# Interface edits to an antibody Fv against a Gudongella ACT domain-containing protein

The target is an ACT domain-containing protein from Gudongella.

Target sequence: MTKTLHAMVKNGPESLMRITGLMKRRGCEVKSLRLELDEDSSMSTLVITLGANDDEMDNIIMQMRRFQDVFQLIEKYN

Starting Fv, numbered sequentially along each chain: VH: EVQLVESGGGLVQPGGSLRLSCATSGYTFTDYYIHWMRQAPGKGLEWVAGIEPEGGYASHNQRFMDRFTISVDKSTSTAYMQMNSLRAEDTAVYYCARDSLPLTGPGTDGFDVWGQGTLVTVSS VL: DIQMTQSPSSLSASVGDRVTITCRASQDISKYLNWYQQKPGKAPKLLIYYASKLQSGVPSRFSGSGSGTDYTLTISSLQPEDFATYYCQQVYIGSYTFGQGTKVEIK

Computed backbone of the complex, before any changes:
Amino acid sequence: MTKTLHAMVKNGPESLMRITGLMKRRGCEVKSLRLELDEDSSMSTLVITLGANDDEMDNIIMQMRRFQDVFQLIEKYN
Amino acid sequence: EVQLVESGGGLVQPGGSLRLSCATSGYTFTDYYIHWMRQAPGKGLEWVAGIEPEGGYASHNQRFMDRFTISVDKSTSTAYMQMNSLRAEDTAVYYCARDSLPLTGPGTDGFDVWGQGTLVTVSS
Amino acid sequence: DIQMTQSPSSLSASVGDRVTITCRASQDISKYLNWYQQKPGKAPKLLIYYASKLQSGVPSRFSGSGSGTDYTLTISSLQPEDFATYYCQQVYIGSYTFGQGTKVEIK
């Protein structure tokens, strides 16, 4: 089962390090990960596709909301 | 048994510094965030800061970010809060607590285990 | 920051009464709200997380509900041991704001 997350992140590389650390600690299968700078807002768009069920995704979302540099976190359907 | 024990509280003069400790046991320290809360006498709870112990990511309440710094020592399973430039309004019981979100599966999203608290008194 | 406003600030009730405490957030927090009980001289105890989920070991007379900005803690039949102060907490956005507390006194 795959799930996709979208977020805006303030400190691109530093945020990515914390998020990938979270994925490692939770044993999440990362299918794809993309980070692109948005020049207009000086924030980055993050898209992650994970192998996770609904409960695992809910837990991951709760953990990511703890990061003060992660914004507009939403789940997209595949 | 999961335990958190705060220490390092005491009497300090305004402008002084103090380092609080949160010694943990009974679980894998790096699997859970640690948070600090405070409670002034007769008042409500206030979140101060939190840290992810493996990566060292710290979150701070903006009210305290300039004066209070949170850190960890993974080798002793202990979290710390360095408090500088203390003021009378910082007088409170300080608690540490574990964030209960599990590694996999369904879980809680709350602070499930708290220490007993350590009193900090800022008085001339 | 998200402001959390609890109502009432205090109440008195009899054993067996249904007690309702409300918590309003200054913006939508999507059920990322916890409830705690604190007895005098003790650390807070987690009762409810994610607005309505009961923490392990908490009696079933406690329940939570709500969505968006408005949340409720209910004690269906107040017991003498429920004398305490109750706090809501948002965990939606990083400053993890607590409500100001509701003191419940037993008549």

Every structure and outcome here is a model prediction rather than an experimental result.

## Round 1: heavy G105M + light G94A

After heavy G105M + light G94A, the binder is predicted to lose affinity relative to the starting design. Both glycines make backbone hydrogen bonds, heavy G105 to target N59 and light G94 to target Q68. The variant has no reliable binding pose. Side chains may crowd these loops or restrict their shape, though neither edit is isolated.

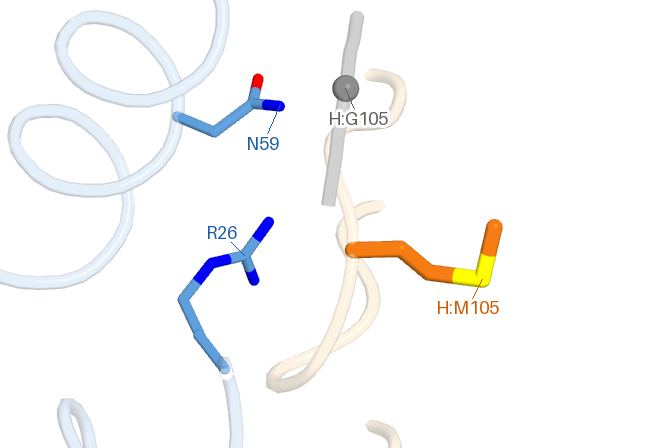
Heavy G105M is overlaid on the earlier pose near target R26 and N59, with the old side chain gray, the new one orange and target residues blue. Each close-up shows one of several predicted models, with close polar atoms joined by dashes; some don't hold up in repeat predictions, and the text doesn't count them.

## Round 2: heavy Y33H + heavy D99E

The modeled complex suggests that heavy Y33H + heavy D99E loosens binding versus the starting design. Heavy Y33 lies against target R66, while heavy D99 forms a salt bridge with it. The new contacts are uncertain, but a smaller ring or a longer acid may fit this arginine less well.

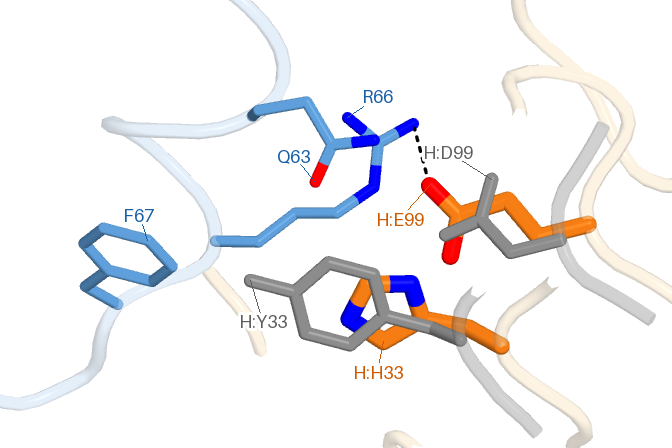
Heavy Y33H + heavy D99E is shown with target Q63, R66 and F67.

## Round 3: heavy L101D + heavy P102V

All told, the heavy L101D + heavy P102V variant is predicted to bind more weakly than the starting design. In CDR-H3, L101 nestles among target N59, M62, Q63 and R66, while heavy P102 only grazes target R26 and N59. The variant cannot be placed reliably. Burying a charge may be costly, as may losing proline's rigidity.

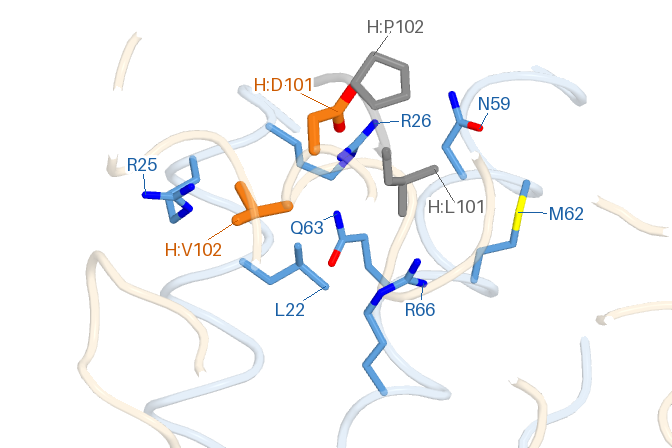
Heavy L101D + heavy P102V is overlaid on the earlier pose near target R26, N59, M62, Q63 and R66.

## Round 4: heavy Y33R + heavy L101G

With heavy Y33R + heavy L101G included, the binder is expected to underperform the starting design. Both original side chains contact target R66, and no dependable pose emerges without them. The new arginine could repel target R66, and glycine could leave a cavity.

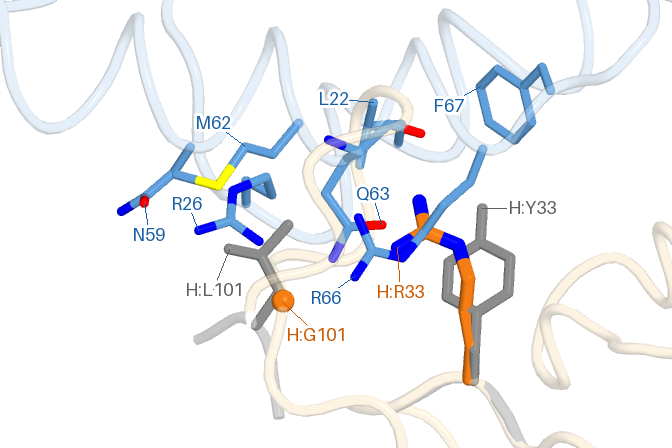
Heavy Y33R + heavy L101G is overlaid on the earlier pose near target M62, Q63, R66 and F67.

## Round 5: heavy L103D

The main point about heavy L103D is that it weakens the predicted interaction relative to the starting design. Heavy L103 hydrogen-bonds to target R26 through its backbone. An acid might seem suited to nearby target R25 and R26, yet the variant's placement is uncertain, and the contacts do not explain the loss.

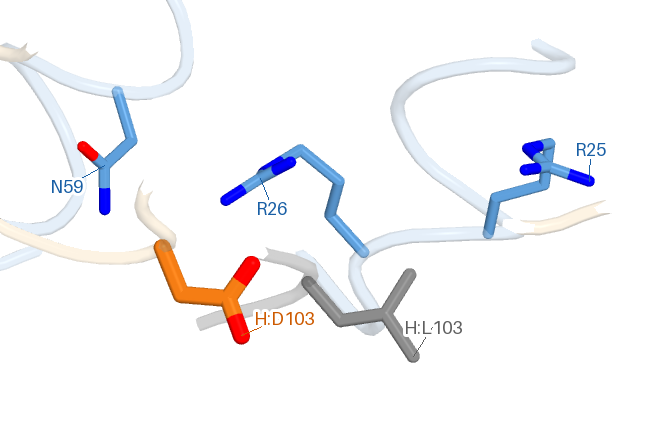
Heavy L103D is overlaid on the earlier pose near target R25, R26 and N59.

## Round 6: heavy S59T

After heavy S59T, predicted affinity is about level with the starting design. Serine and threonine both rest against target Q68 from CDR-H2, so the extra methyl group appears tolerated. Heavy T104 gains contact with target R25 without evident benefit. The starting design remains the best design so far.

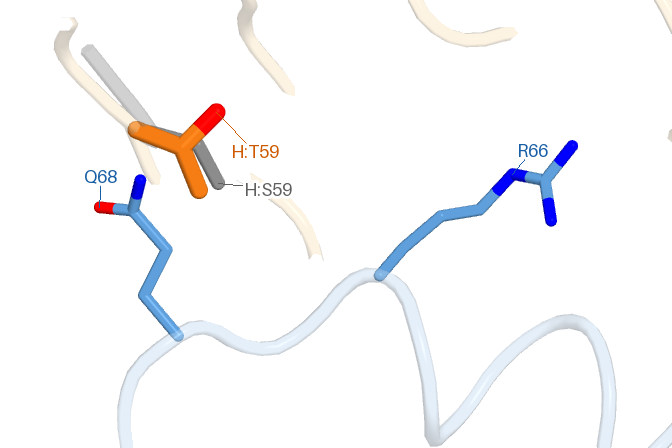
Heavy S59T is shown with target R66 and Q68.

## Round 7: heavy Y32F + heavy G105S

Modeling suggests that heavy Y32F + heavy G105S loosens binding versus the best design so far. Heavy Y32, in CDR-H1, has no consistent target contact, whereas the heavy G105 backbone bonds to target N59. The new pose is unresolved. Even serine may disturb this loop, although an indirect effect of losing the tyrosine hydroxyl remains possible.

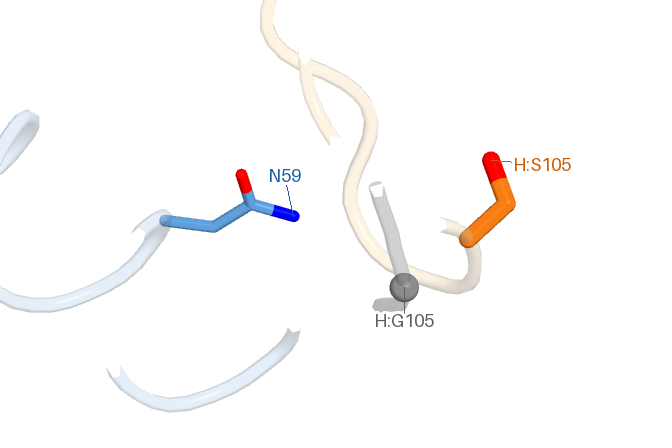
Heavy G105S is shown with target N59.

## Round 8: heavy Y33L + heavy G105Y

Overall, the heavy Y33L + heavy G105Y variant is computed to bind more weakly than the best design so far. It removes the aromatic ring beside target R66 and adds bulk where glycine approaches target N59, leaving no trustworthy pose. All three replacements of heavy G105 accompany losses, suggesting a need for glycine, but each comes with another edit.

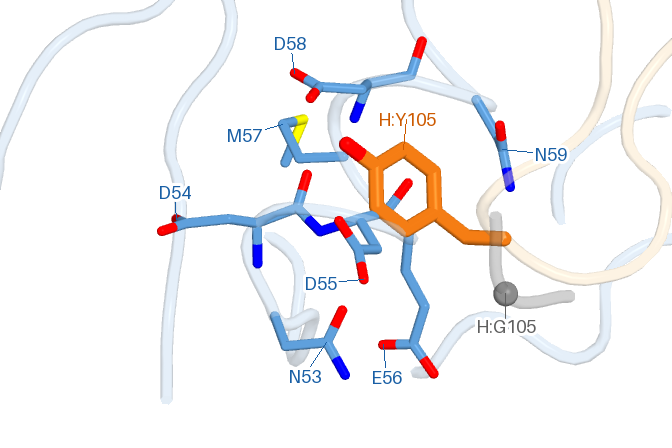
Heavy G105Y is overlaid on the earlier pose near target N53 through N59.

## Round 9: heavy P102D + heavy D109W

As long as it carries heavy P102D + heavy D109W, the binder is expected to trail the best design so far. Heavy P102 skims target R26 and N59, while heavy D109 contacts target M62 and forms a salt bridge with target R66. The replacements' contacts cannot be assigned. Tryptophan may be too bulky, or CDR-H3 may depend on its proline.

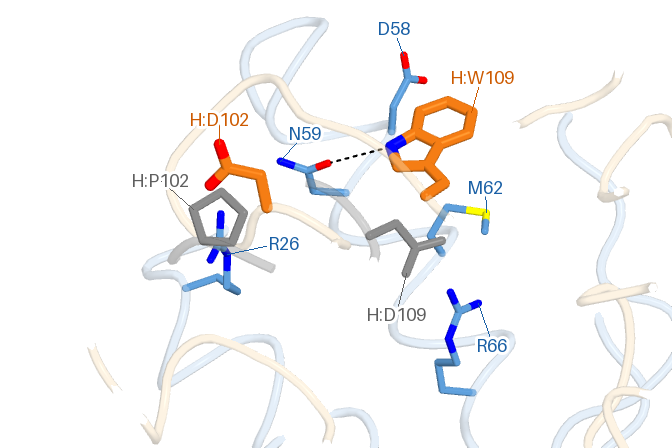
Heavy P102D + heavy D109W is shown with target R26, D58, N59, M62 and R66.

## Round 10: heavy D109A + light I93W

The key finding for heavy D109A + light I93W is that it strengthens the predicted interaction over the best design so far. Light I93, in CDR-L3, has no stable target contact, but tryptophan reaches target R65, V70 and F71. Light G94 trades its hydrogen bond to target Q68 for a backbone-to-backbone bond with target R65.

Heavy A109 gives up the aspartate's contacts with target M62 and R66, and heavy L101 loses touch with target Q63. The broad indole ring plausibly outweighs these losses, although neither edit is tested alone. Both are carried forward.

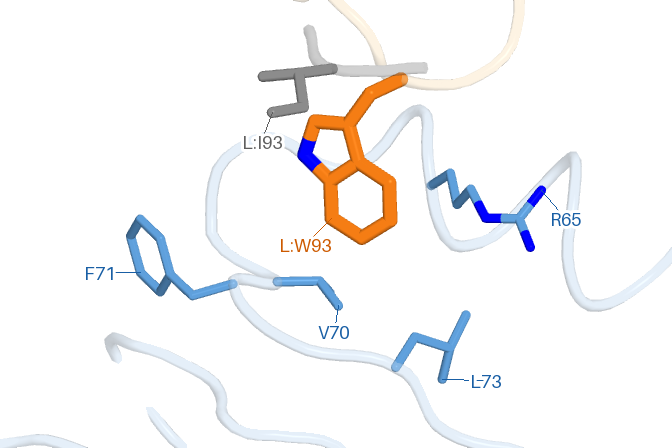
Light I93W is shown with target R65, V70, F71 and L73.

## Round 11: heavy P106L + light Y92K

After heavy P106L + light Y92K, the binder is predicted to gain affinity over the best design so far. Heavy P106 makes no lasting target contact, whereas leucine lies along the target helix at D55, E56 and N59. Heavy G107 adds a backbone hydrogen bond to target N59, and heavy L101 regains target Q63.

Light K92 contacts target R65 as the tyrosine does, but brings a positive charge close to it. The added CDR-H3 contacts may offset that repulsion, though the edits' effects cannot be separated. Both are kept.

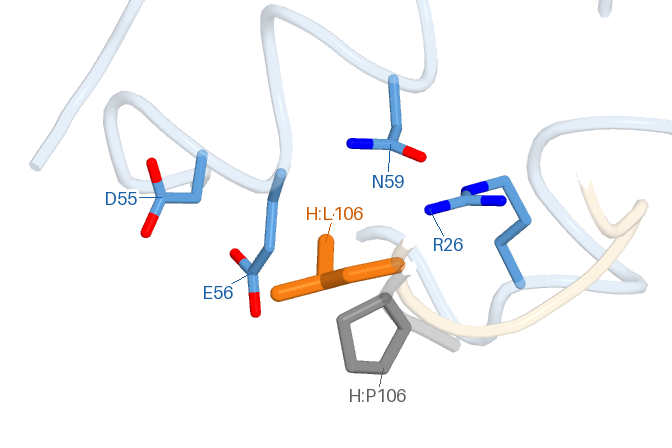
Heavy P106L is shown with target R26, D55, E56 and N59.

## Round 12: heavy L101V + heavy L106I

The model suggests that heavy L101V + heavy L106I greatly loosens binding versus the best design so far. Heavy L101 sits against target M62, Q63 and R66, and heavy L106 against target D55, E56 and N59. The variant has no well-defined pose. Both replacements remain hydrophobic but branch nearer the backbone, so shape or reach probably matters at one or both sites.

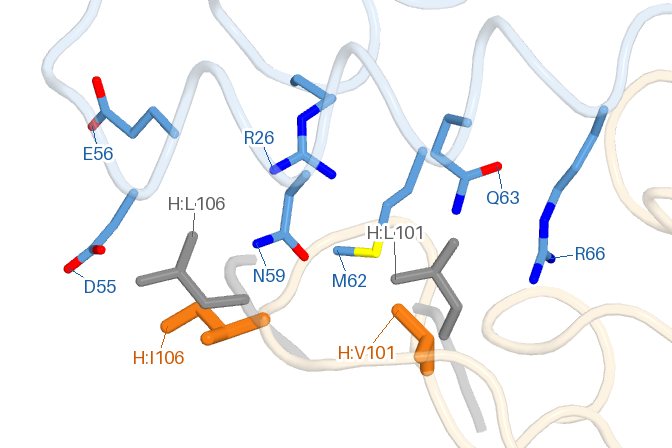
Heavy L101V + heavy L106I is overlaid on the earlier pose near target D55, E56, N59, M62, Q63 and R66.

## Round 13: light Y32M

All told, the light Y32M variant is predicted to bind far more weakly than the best design so far. Light Y32, in CDR-L1, presses against target M62, and with methionine the binding geometry becomes uncertain. Aromatic rings pair well with methionine sulfur, and a flexible chain probably cannot supply the same surface.

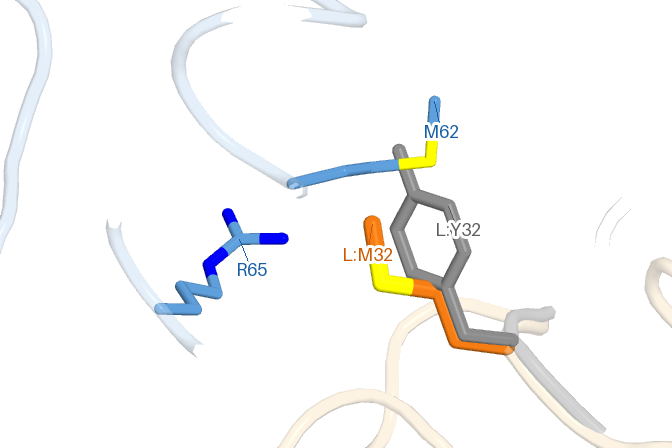
Light Y32M is overlaid on the earlier pose near target M62 and R65.

## Round 14: heavy Y33L

With heavy Y33L included, the binder is expected to fall far behind the best design so far. Heavy Y33, in CDR-H1, lies against target R66, while the leucine variant cannot be positioned with confidence. This single edit isolates the tyrosine's importance. Its large ring may offer a cation–π interaction that leucine, histidine and arginine do not match.

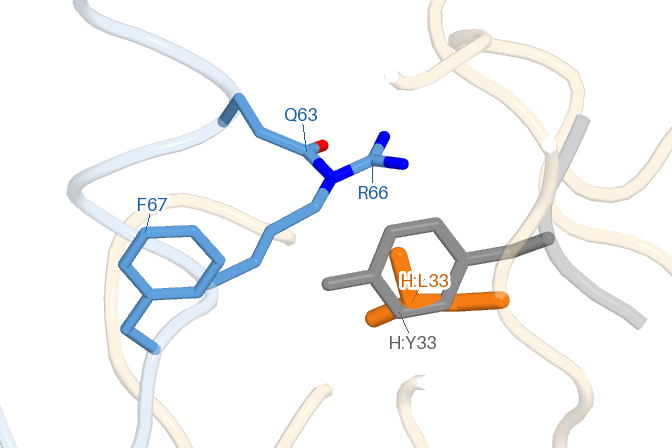
Heavy Y33L is shown with target Q63, R66 and F67.

## Round 15: heavy L101F + heavy L103Q

The main result for heavy L101F + heavy L103Q is that it sharply weakens the predicted interaction relative to the best design so far. Heavy L101 fits against target M62, Q63 and R66, and the heavy L103 backbone bonds to target R26. No reliable arrangement emerges for the variant. Phenylalanine may overfill the first site, or the second may prefer a nonpolar side chain.

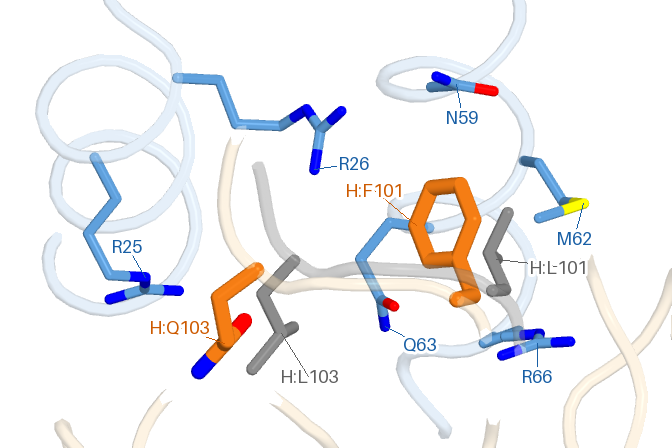
Heavy L101F + heavy L103Q is shown with target R25, R26, M62, Q63 and R66.

## Round 16: heavy E52D

After heavy E52D, the binder shows a predicted gain in affinity over the best design so far. Both acids form a salt bridge from CDR-H2 to target R25, so the contacts alone do not explain the gain. The shorter aspartate may hold that pairing with less loss of flexibility. The edit is kept.

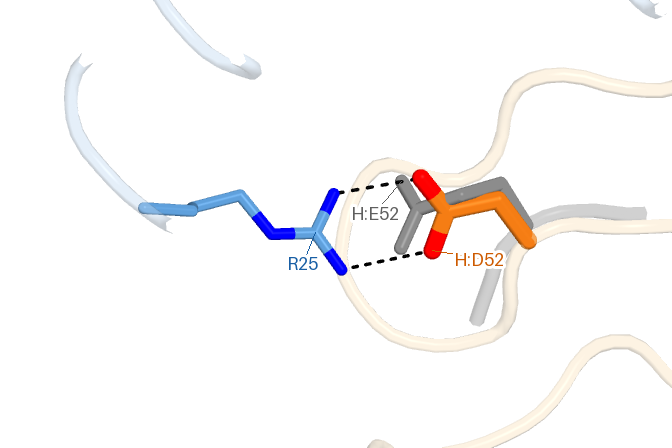
Heavy E52D is shown with target R25.

## Heavy E52D + heavy P106L + heavy D109A + light Y92K + light I93W

The best design overall carries these five edits. It is predicted to bind far better than the starting design, and its interface is modeled with moderate confidence.

Final sequence: VH: EVQLVESGGGLVQPGGSLRLSCATSGYTFTDYYIHWMRQAPGKGLEWVAGIDPEGGYASHNQRFMDRFTISVDKSTSTAYMQMNSLRAEDTAVYYCARDSLPLTGLGTAGFDVWGQGTLVTVSS VL: DIQMTQSPSSLSASVGDRVTITCRASQDISKYLNWYQQKPGKAPKLLIYYASKLQSGVPSRFSGSGSGTDYTLTISSLQPEDFATYYCQQVKWGSYTFGQGTKVEIK

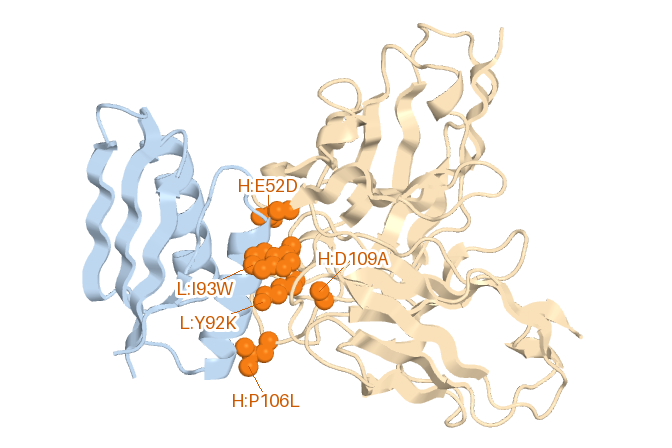
The final complex shows the target in pale blue and the binder in pale orange, with side chains that differ from the start as orange spheres.

The predictions favor a binder that meets this arginine-rich surface with aromatic rings, leucines and well-placed acids. Target R66 is held by heavy Y33, D99 and L101, and target M62 by light Y32 and heavy L101. Single edits support both tyrosines, leucine over aspartate at heavy 103, and aspartate over glutamate at heavy 52, opposite target R25.

Paired edits give less direct support for aspartate at heavy 99, leucine at heavy 101 and 106, and glycine at heavy 105, whose backbone bonds to target R26 in the final model. The same holds for tryptophan at light 93, which retains only its contact with target R65. Heavy Y57, against target R18 and F67, is untested. Heavy 59 accepts serine or threonine, and the heavy 109 salt bridge appears dispensable alongside light W93.

The predictions argue against removing the ring at heavy 33 or light 32, reshaping the CDR-H3 leucines, adding a side chain at heavy 105, or introducing acids simply because target arginines are near.